# Interface mutations in a minibinder against a Panacea domain protein

The target was an antitoxin SocA-like Panacea domain-containing protein from Methanosarcinales, possibly represented here by a single domain. Its binding site combined helices and loops bearing aromatic, aliphatic and charged side chains.

Target sequence: MTQKEVLCKVLDVIGLGKPNMSQFDRRIQYQKIIYLLQSSGISLGYGFNWYIKGPYSSPLAHVLYEIDDAVYEENKNLVFIDNERIVKELNDFRNKLGDDINNVNYLEVLASLHYINKANFSGKGRFPDLRRRLLEAKPVLNEIDNIESLIKKAYDHLSKFN

Starting minibinder, 77 residues: MSLRMLAQLIVEKALNKYLELPDSGEEFDKAFKEIQKIYESAMKEEDGMTKEEFAEMLKKRLEEFAERFLEEKAKKQ

Co-folded model of the target and the binder:
């Protein structure tokens, strides 16, 4: 199975559907969700690096643009070897995010905080240090009205994506 | 407002404006990385500039990128 075929099935199970690449926010949304999915232990093989919007993967961007209606419909019902276990793990991931899967501001904060924690604190960062490092790296986040509550929420949920 | 915050506000506006234009993953990835490179370069070159001079330099570089991107896109079809 190719990365593209697997991604179609993943997107279907976690409830995002066919990629909508017409809007910048949607493109960022998918990057953060796949970063968090892989961080939680479901590897799809995408490498992520730190960019101005937080973790970003060039290969993922390329694959997402290749998924048109026909490709998505053909592959959304793909059956994995060990399908029942993999689908359960994907549904568990979907449930970890719940309705927040559509909150692009929260996803950027969560993925960025997760990346900083792993890269700079060996996964053991405390809230004051993680908050300070995030806002030093990305002071533009202060433009988000509820930024403090988003950072606290992201911090409280970091362990869900290890 | 810090210089880093000013730069990121300018870049966020550019990302929202220019990254709705790509029609492919290659175009999107190239544009995203070029804007990132422009941001990183500007932050290294800020020494001795006022915030106003820095903002003008950064905006000009992003506008020049947008012009080149649109010109190259028009040539492909």
């Amino acid at each position: 199975m190719t990365q593209k075929e697997v991604l179609c099935k993943v997107l279907d199970v976690i409830g995002l559907g066919k990629p909508n690449m017409s809007q910048f926010d949607r493109r960022i949304q998918y990057q953060k969700i796949i970063y968090l999915l892989q961080s939680s232990g479901i590897s799809l093989g995408y490498g992520f690096n730190w960019y101005i919007k937080g973790p970003y993967s060039s290969p993922l961007a390329h694959v997402l643009y290749e998924i048109d209606d026909a490709v998505y419909e053909e592959n959304k019902n793909l059956v994995f070897i060990d399908n029942e276990r993999i689908v359960k793990e994907l549904n568990d991931f979907r449930n970890k995010l719940g309705d927040d899967i559509n909150n692009v501001n929260y996803l950027e904060v969560l993925a960025s905080l997760h990346y900083i924690n792993k890269a700079n604190f060996s996964g053991k960062g405390r809230f004051p240090d993680l908050r300070r490092r995030l806002l030093e790296a990305k002071p533009v986040l202060n433009e988000i009205d509820n930024i403090e509550s988003l950072i606290k929420k992201a911090y409280d949920h970091l362990s869900k994506f290890n | 407002m810090s210089l880093r915050m000013l730069a990121q506000l300018i870049v966020e506006k550019a990302l929202n404006k220019y990254l709705e234009l790509p029609d492919s993953g290659e175009e999107f990835d190239k544009a995203f990385k070029e804007i990132q490179k422009i941001y990183e370069s500007a932050m290294k070159e800020e020494d001795g500039m006022t915030k106003e001079e820095f903002a003008e330099m950064l905006k000009k570089r992003l506008e020049e990128f947008a012009e080149r991107f649109l010109e190259e896109k028009a040539k492909k079809q």

Binder helix 1 ran from target Pro139 and Val140, past the loop carrying Ile52 and Lys53, to Phe24. Helix 2 faced target Tyr51, Tyr56, Ser58, His62 and Tyr65.

All structures and binding effects were predicted by a model, and experiments might show something different. Each step mutated the binder and was compared with the parent sequence, the best design up to that point.

## Step 1: Met5→Asp, Glu12→Asp, Phe28→Tyr, Tyr39→Gln

Met5→Asp, Glu12→Asp, Phe28→Tyr and Tyr39→Gln together greatly reduced predicted binding, and the variant could not be placed reliably. In the parent sequence, Met5 lay against target Pro139 and Glu143, Glu12 formed a salt bridge with target Lys53, Phe28 sat among target aromatic rings, and Tyr39 covered target Ile52. An acid near Glu143 or a shorter reach to Lys53 could have contributed, but no mutation was isolated.

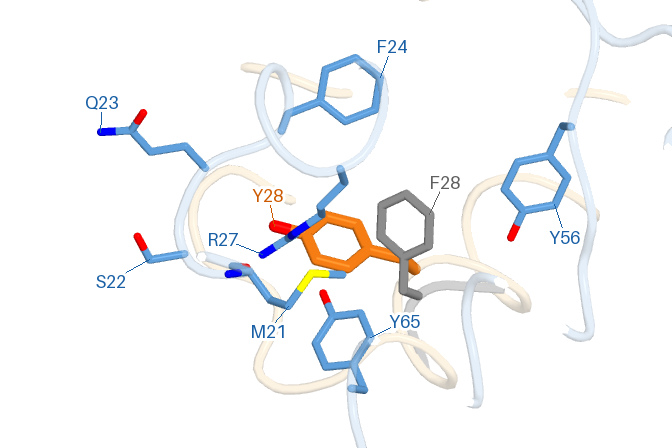
Phe28→Tyr overlaid on the earlier pose near target Phe24, Tyr56 and Tyr65, with the old side chain gray, the new one orange and target residues blue. Dashes in these pictures mark polar contacts in a single prediction; the text counts only contacts that most of the models share.

## Step 2: Leu15→Val

Leu15→Val had a large negative predicted effect and left no dependable binding pose. From helix 1, leucine had contacted target Phe24 and Lys53. Valine is shorter and, being branched near the backbone, less suited to a helix, so it probably filled this space poorly.

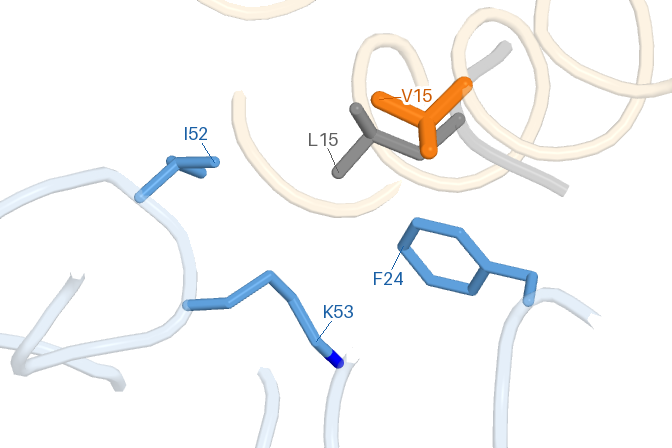
Leu15→Val beside target Phe24, Ile52 and Lys53.

## Step 3: Met5→Ser, Pro22→Val, Glu26→Asp, Asp29→His

With Met5→Ser, Pro22→Val, Glu26→Asp and Asp29→His, the design was far less likely to bind, by the model, and its placement was uncertain. Pro22 and Glu26 had only grazed the target, whereas Asp29 had hydrogen-bonded to target Tyr56 and Ser58. Disturbing those bonds or the packing of Met5 was a plausible cause.

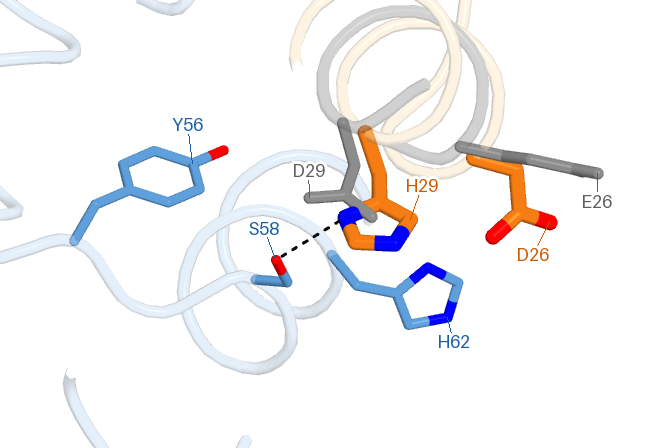
Asp29→His and Glu26→Asp near target Tyr56, Ser58 and His62.

## Step 4: Arg4→Lys

Arg4→Lys improved predicted binding and was carried forward. Near the start of helix 1, arginine had rested on target Pro139. Lysine kept that contact and added a hydrogen bond to the backbone of target Glu136. Its flexible chain and compact amino group may have reached the carbonyl more easily than arginine's broad guanidinium group.

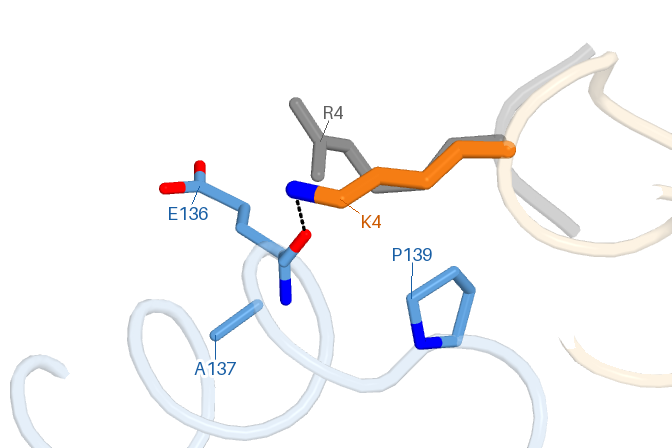
Arg4→Lys beside target Glu136, Ala137 and Pro139.

## Step 5: Glu12→Tyr, Asp23→Phe, Ser24→Ile, Gln36→Phe

The predicted effect of Glu12→Tyr, Asp23→Phe, Ser24→Ile and Gln36→Phe was strongly negative, with no reliable complex. Tyrosine could not replace the salt bridge from Glu12 to target Lys53, nor phenylalanine the hydrogen bond from Gln36 to the backbone of target Ile52. Either loss may have mattered, while binder loop residues 23 and 24 had only brushed target Tyr65.

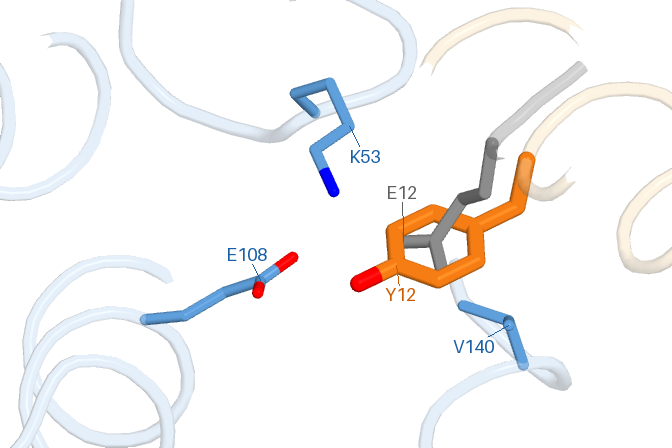
Glu12→Tyr near target Lys53, Glu108 and Val140.

## Step 6: Lys33→Val

Lys33→Val sharply reduced predicted binding. At this helix 2 position, valine still touched target Tyr51 but could not make lysine's hydrogen bond to target Ser58. That polar link appeared to matter in this parent sequence.

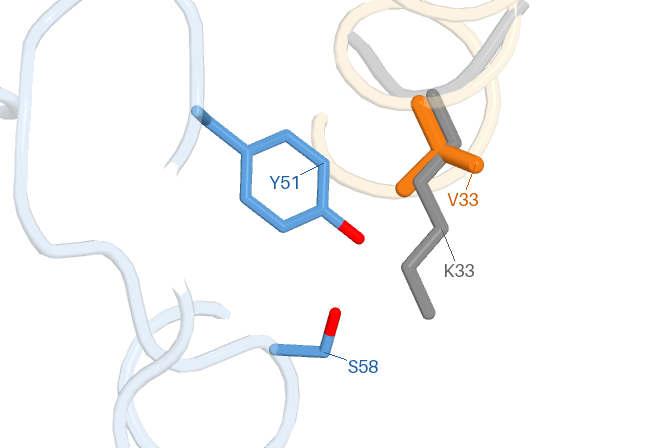
Lys33→Val beside target Tyr51 and Ser58.

## Step 7: Phe28→His

Phe28→His made the design much less likely to bind, by the model. Histidine stayed against target Arg27 and Tyr65 and hydrogen-bonded to Tyr56, but gave up packing against Phe24 and Tyr56. Binder Gln8 and Asp29 also lost packing against target Lys138 and His62, respectively. The hydrogen bond apparently did not compensate for placing a smaller, more polar ring in this aromatic pocket.

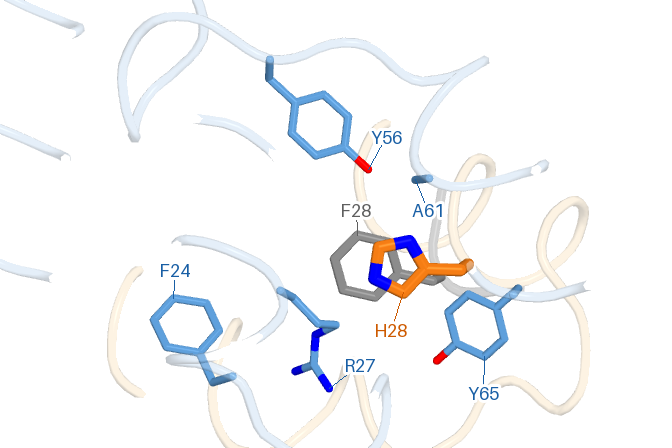
Phe28→His among target Phe24, Arg27, Tyr56 and Tyr65.

## Step 8: Gln8→Leu, Leu15→Tyr, Glu26→Asp

Gln8→Leu, Leu15→Tyr and Glu26→Asp left predicted binding essentially unchanged and were not kept. Leu8 lacked glutamine's hydrogen bonds to the target backbone at Ala137 and Val140, Tyr15 exchanged target Phe24 for Ile52, and binder Lys4 lost its contacts. In return, Asp26 hydrogen-bonded to target His62, while binder Glu12 and Lys13 formed salt bridges with target Lys138 and Glu143, respectively. The gains and losses may have cancelled.

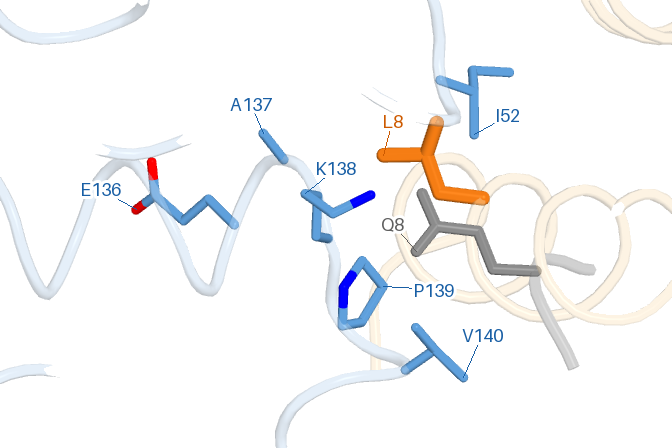
Gln8→Leu near target Ile52, Ala137, Pro139 and Val140.

## Step 9: Phe32→Tyr

Phe32→Tyr had a roughly neutral predicted effect, so the parent sequence stood. In the middle of the helix 2 contact face, tyrosine preserved packing against target Tyr51, Lys53 and Tyr56, reached Phe24, and hydrogen-bonded to the Lys53 backbone. The cost of removing its hydroxyl group from water may have offset these additions.

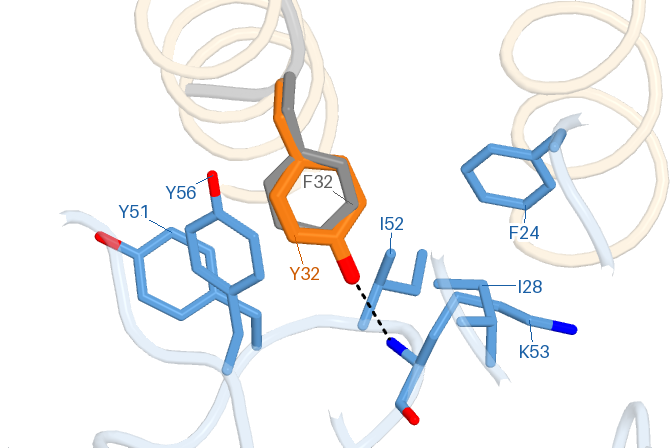
Phe32→Tyr among target Phe24, Tyr51, Lys53 and Tyr56.

## Step 10: Met5→Ser, Gly25→Asn, Lys33→Asn

After Met5→Ser, Gly25→Asn and Lys33→Asn, predicted binding was greatly reduced. Asn25 met target His62 and Tyr65, which glycine had hardly reached, and hydrogen-bonded to the His62 backbone. However, Ser5 lost target Glu143, and Asn33 hydrogen-bonded to target Tyr51 instead of Ser58. Binder Leu9 and Leu15 also lost some packing, suggesting a looser fit along helix 1.

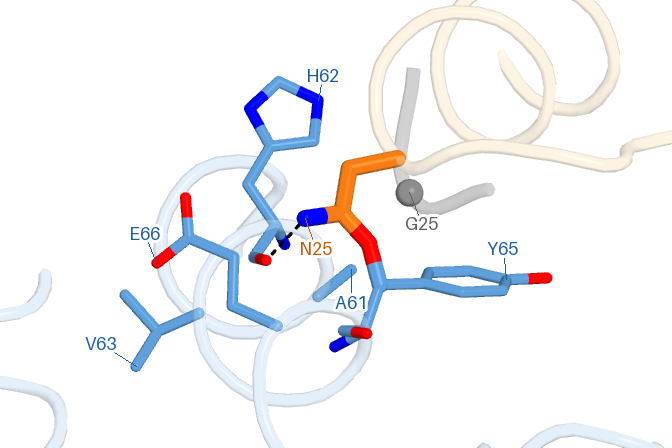
Gly25→Asn near target Ala61, His62 and Tyr65.

## Step 11: Met5→His, Leu19→Phe, Phe32→Tyr

Met5→His, Leu19→Phe and Phe32→Tyr had a positive predicted effect, and all three joined Lys4 in the parent sequence. His5 lay against target Pro139 and Val140 and hydrogen-bonded to Glu143, which methionine had only packed against. Phe19 met target Gln23 in place of leucine's contacts with Phe24 and Arg27. Tyr32 repeated its step 9 contacts and also reached target Ile28 and Ile52. Since Tyr32 alone had been neutral, the gain probably involved one or both of its partners.

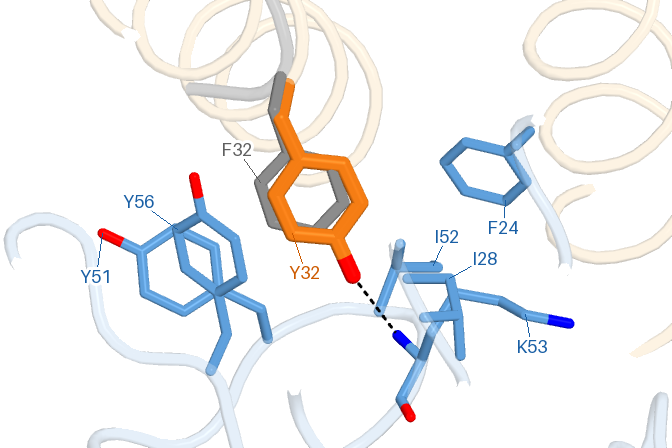
Phe32→Tyr among target Phe24, Ile28, Tyr51, Ile52, Lys53 and Tyr56.

## Step 12: Leu15→Met

With Leu15→Met, predicted binding was about unchanged, and the mutation was not adopted. Methionine kept contact with target Phe24 and Lys53 and added Ile52, while binder Tyr32 lost its own contact with Ile52. Packing seemed to have been redistributed with little net gain.

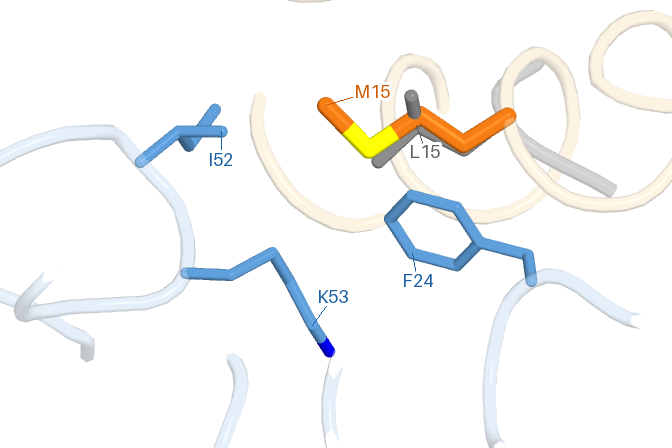
Leu15→Met beside target Phe24, Ile52 and Lys53.

## Step 13: Leu9→Phe, Glu12→Ala, Asp29→Asn

Leu9→Phe, Glu12→Ala and Asp29→Asn made binding far less likely, by the model, and no trustworthy pose emerged. Phenylalanine added bulk where Leu9 had fitted against target Val140 and Glu143. Alanine removed the charge paired with target Lys53, and asparagine neutralized the group bonded to target Tyr56 and Ser58. Any of these could have been responsible.

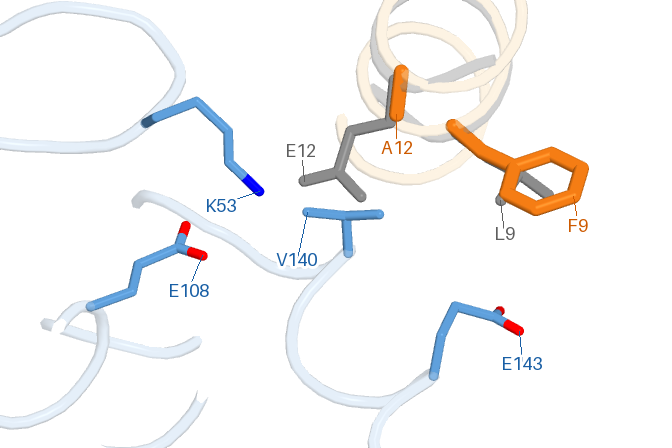
Leu9→Phe and Glu12→Ala overlaid on the earlier pose near target Lys53, Glu108, Val140 and Glu143.

## Step 14: His5→Leu

His5→Leu reduced predicted binding. Leucine retained packing against target Pro139 and Val140 but lost the hydrogen bond to Glu143, and new packing between binder Glu12 and target Lys53 did not make up the difference. This suggested that histidine contributed through its polar ring nitrogen as well as its bulk.

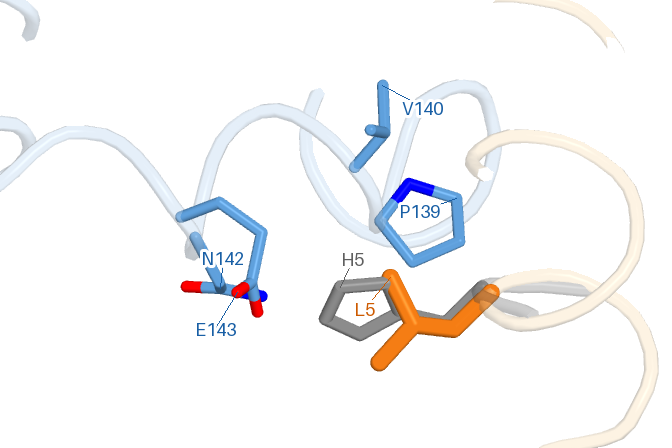
His5→Leu near target Pro139, Val140 and Glu143.

## Step 15: Leu15→Met, Asp23→Met, Lys33→Val, Glu56→Lys

Leu15→Met, Asp23→Met, Lys33→Val and Glu56→Lys together improved predicted binding and were all carried forward. Met15 again added target Ile52, Met23 only skimmed target Arg27 and Tyr65, and Lys56 in helix 3 made no persistent target contact. Val33 kept target Tyr51 without the bond to Ser58. Elsewhere, binder Gln8 gained packing against target Ile52 and binder Asp29 a hydrogen bond to target His62, while Tyr32 lost its contacts with target Ile52 and Lys53.

Individually, Met15 had been neutral and Val33, in an earlier parent sequence, strongly unfavorable. The contacts did not clearly explain why the combination fared better.

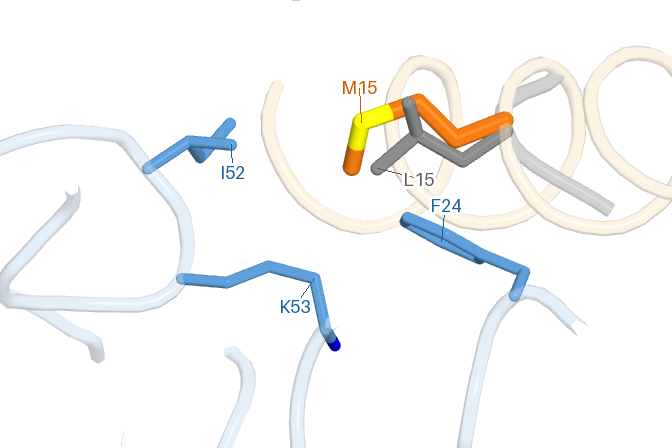
Leu15→Met with target Phe24, Ile52 and Lys53.

## Step 16: His5→Phe, Ser24→Arg, Glu26→Asp, Val33→Pro

For His5→Phe, Ser24→Arg, Glu26→Asp and Val33→Pro, the predicted effect was strongly negative and the binding geometry uncertain. Phenylalanine could not reproduce histidine's hydrogen bond to target Glu143. Proline, which lacks a backbone amide hydrogen, may have distorted helix 2 beside target Tyr51. Binder Ser24 and Glu26 had been peripheral.

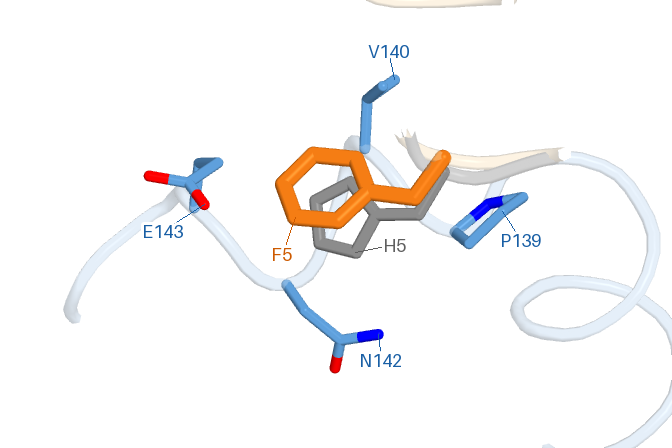
His5→Phe near target Pro139, Val140 and Glu143.

## Step 17: Leu21→Tyr, Met23→Phe, Tyr32→Val, Tyr39→Trp

Leu21→Tyr, Met23→Phe, Tyr32→Val and Tyr39→Trp greatly reduced predicted binding, leaving no well-defined complex. Tyr32 had spanned target Phe24, Ile28, Tyr51 and Tyr56, a space probably too large for valine. The larger ring beside target Ile52 or the two new aromatics in the binder loop, at the interface rim, could also have contributed.

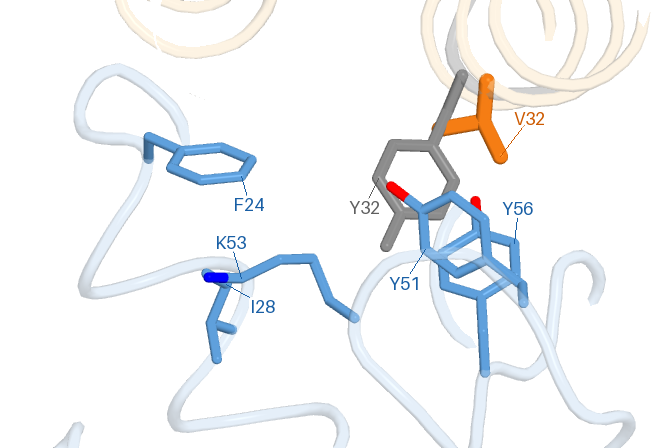
Tyr32→Val among target Phe24, Ile28, Tyr51 and Tyr56.

## Step 18: Lys4→Tyr, Val11→Phe, Phe19→Met, Glu26→Tyr

The variant carrying Lys4→Tyr, Val11→Phe, Phe19→Met and Glu26→Tyr was much less likely to bind, by the model, and could not be positioned with confidence. In this parent sequence, Lys4 bonded to target Glu136 and Val11 met target Ile52. Phe19 now rested on target Phe24, with its backbone hydrogen-bonded to Arg27. Crowding at Ile52 or loss of the lysine bond was a possible cause.

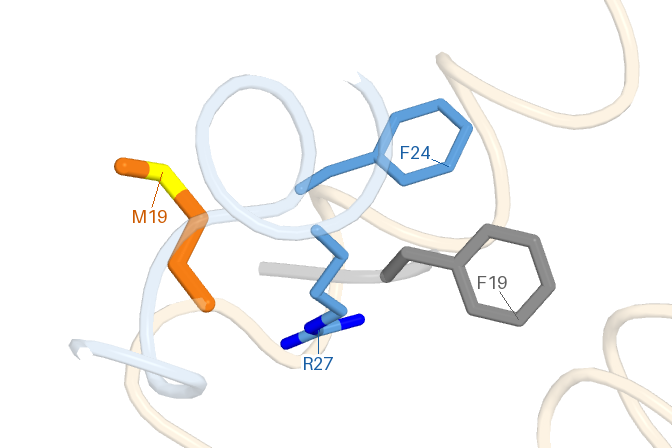
Phe19→Met overlaid on the earlier pose beside target Phe24 and Arg27.

## Step 19: Lys4→Arg, Met15→Tyr, Phe19→Ala, Val33→Glu

Lys4→Arg, Met15→Tyr, Phe19→Ala and Val33→Glu had a large negative predicted effect. Arg4 lost the bond to target Glu136, reversing step 4, while Tyr15 kept methionine's partners. Ala19 still touched target Phe24 but lacked the backbone bond to Arg27, and Glu33 scarcely reached target Tyr51. Binder Gln36 replaced Gln8 in packing against target Ile52, and Asp29 lost target His62. Losses on both helices probably added up.

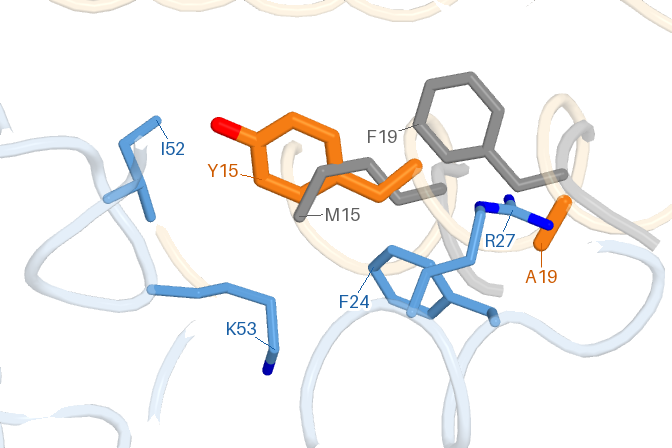
Met15→Tyr and Phe19→Ala near target Phe24, Arg27, Ile52 and Lys53.

## Final design and the preferences of the site

The best design came from step 15. It carried Arg4→Lys, Met5→His, Leu15→Met, Leu19→Phe, Asp23→Met, Phe32→Tyr, Lys33→Val and Glu56→Lys. Its predicted binding was greatly improved over the start, and its interface was modelled with confidence.

Final sequence: MSLKHLAQLIVEKAMNKYFELPMSGEEFDKAYVEIQKIYESAMKEEDGMTKEEFAKMLKKRLEEFAERFLEEKAKKQ

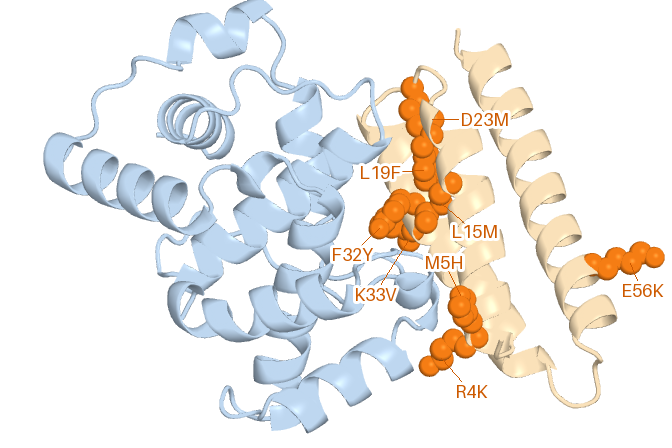
The final complex, with the target pale blue, the binder pale orange and side chains that differ from the start as orange spheres.

On helix 1, the predictions favored side chains that both packed and donated hydrogen bonds: Lys4 to the backbone of target Glu136, and His5 to target Glu143. Gln8 similarly bonded to the target backbone, although leucine was tolerated there in one combination. Nonpolar Leu9, Val11, Met15 and Phe19 covered target Val140, Ile52 and Phe24, with leucine and methionine about equally suitable at position 15.

On helix 2, the predictions favored phenylalanine at position 28 and phenylalanine or tyrosine at 32, set into the aromatic surface around target Phe24 and Tyr56. Binder Gln36 and Tyr39 engaged target Ile52. Across the two helices, the model also favored keeping Glu12 opposite target Lys53 and Asp29 opposite target Tyr56, Ser58 and His62, although neither acid was mutated alone.

The predictions argued against valine at binder position 15, histidine at 28 and leucine at 5, and less directly against a small residue at 32 or proline in helix 2. Valine at 33 depended on context: it was strongly disfavored alone, yet formed part of the design with the best predicted binding.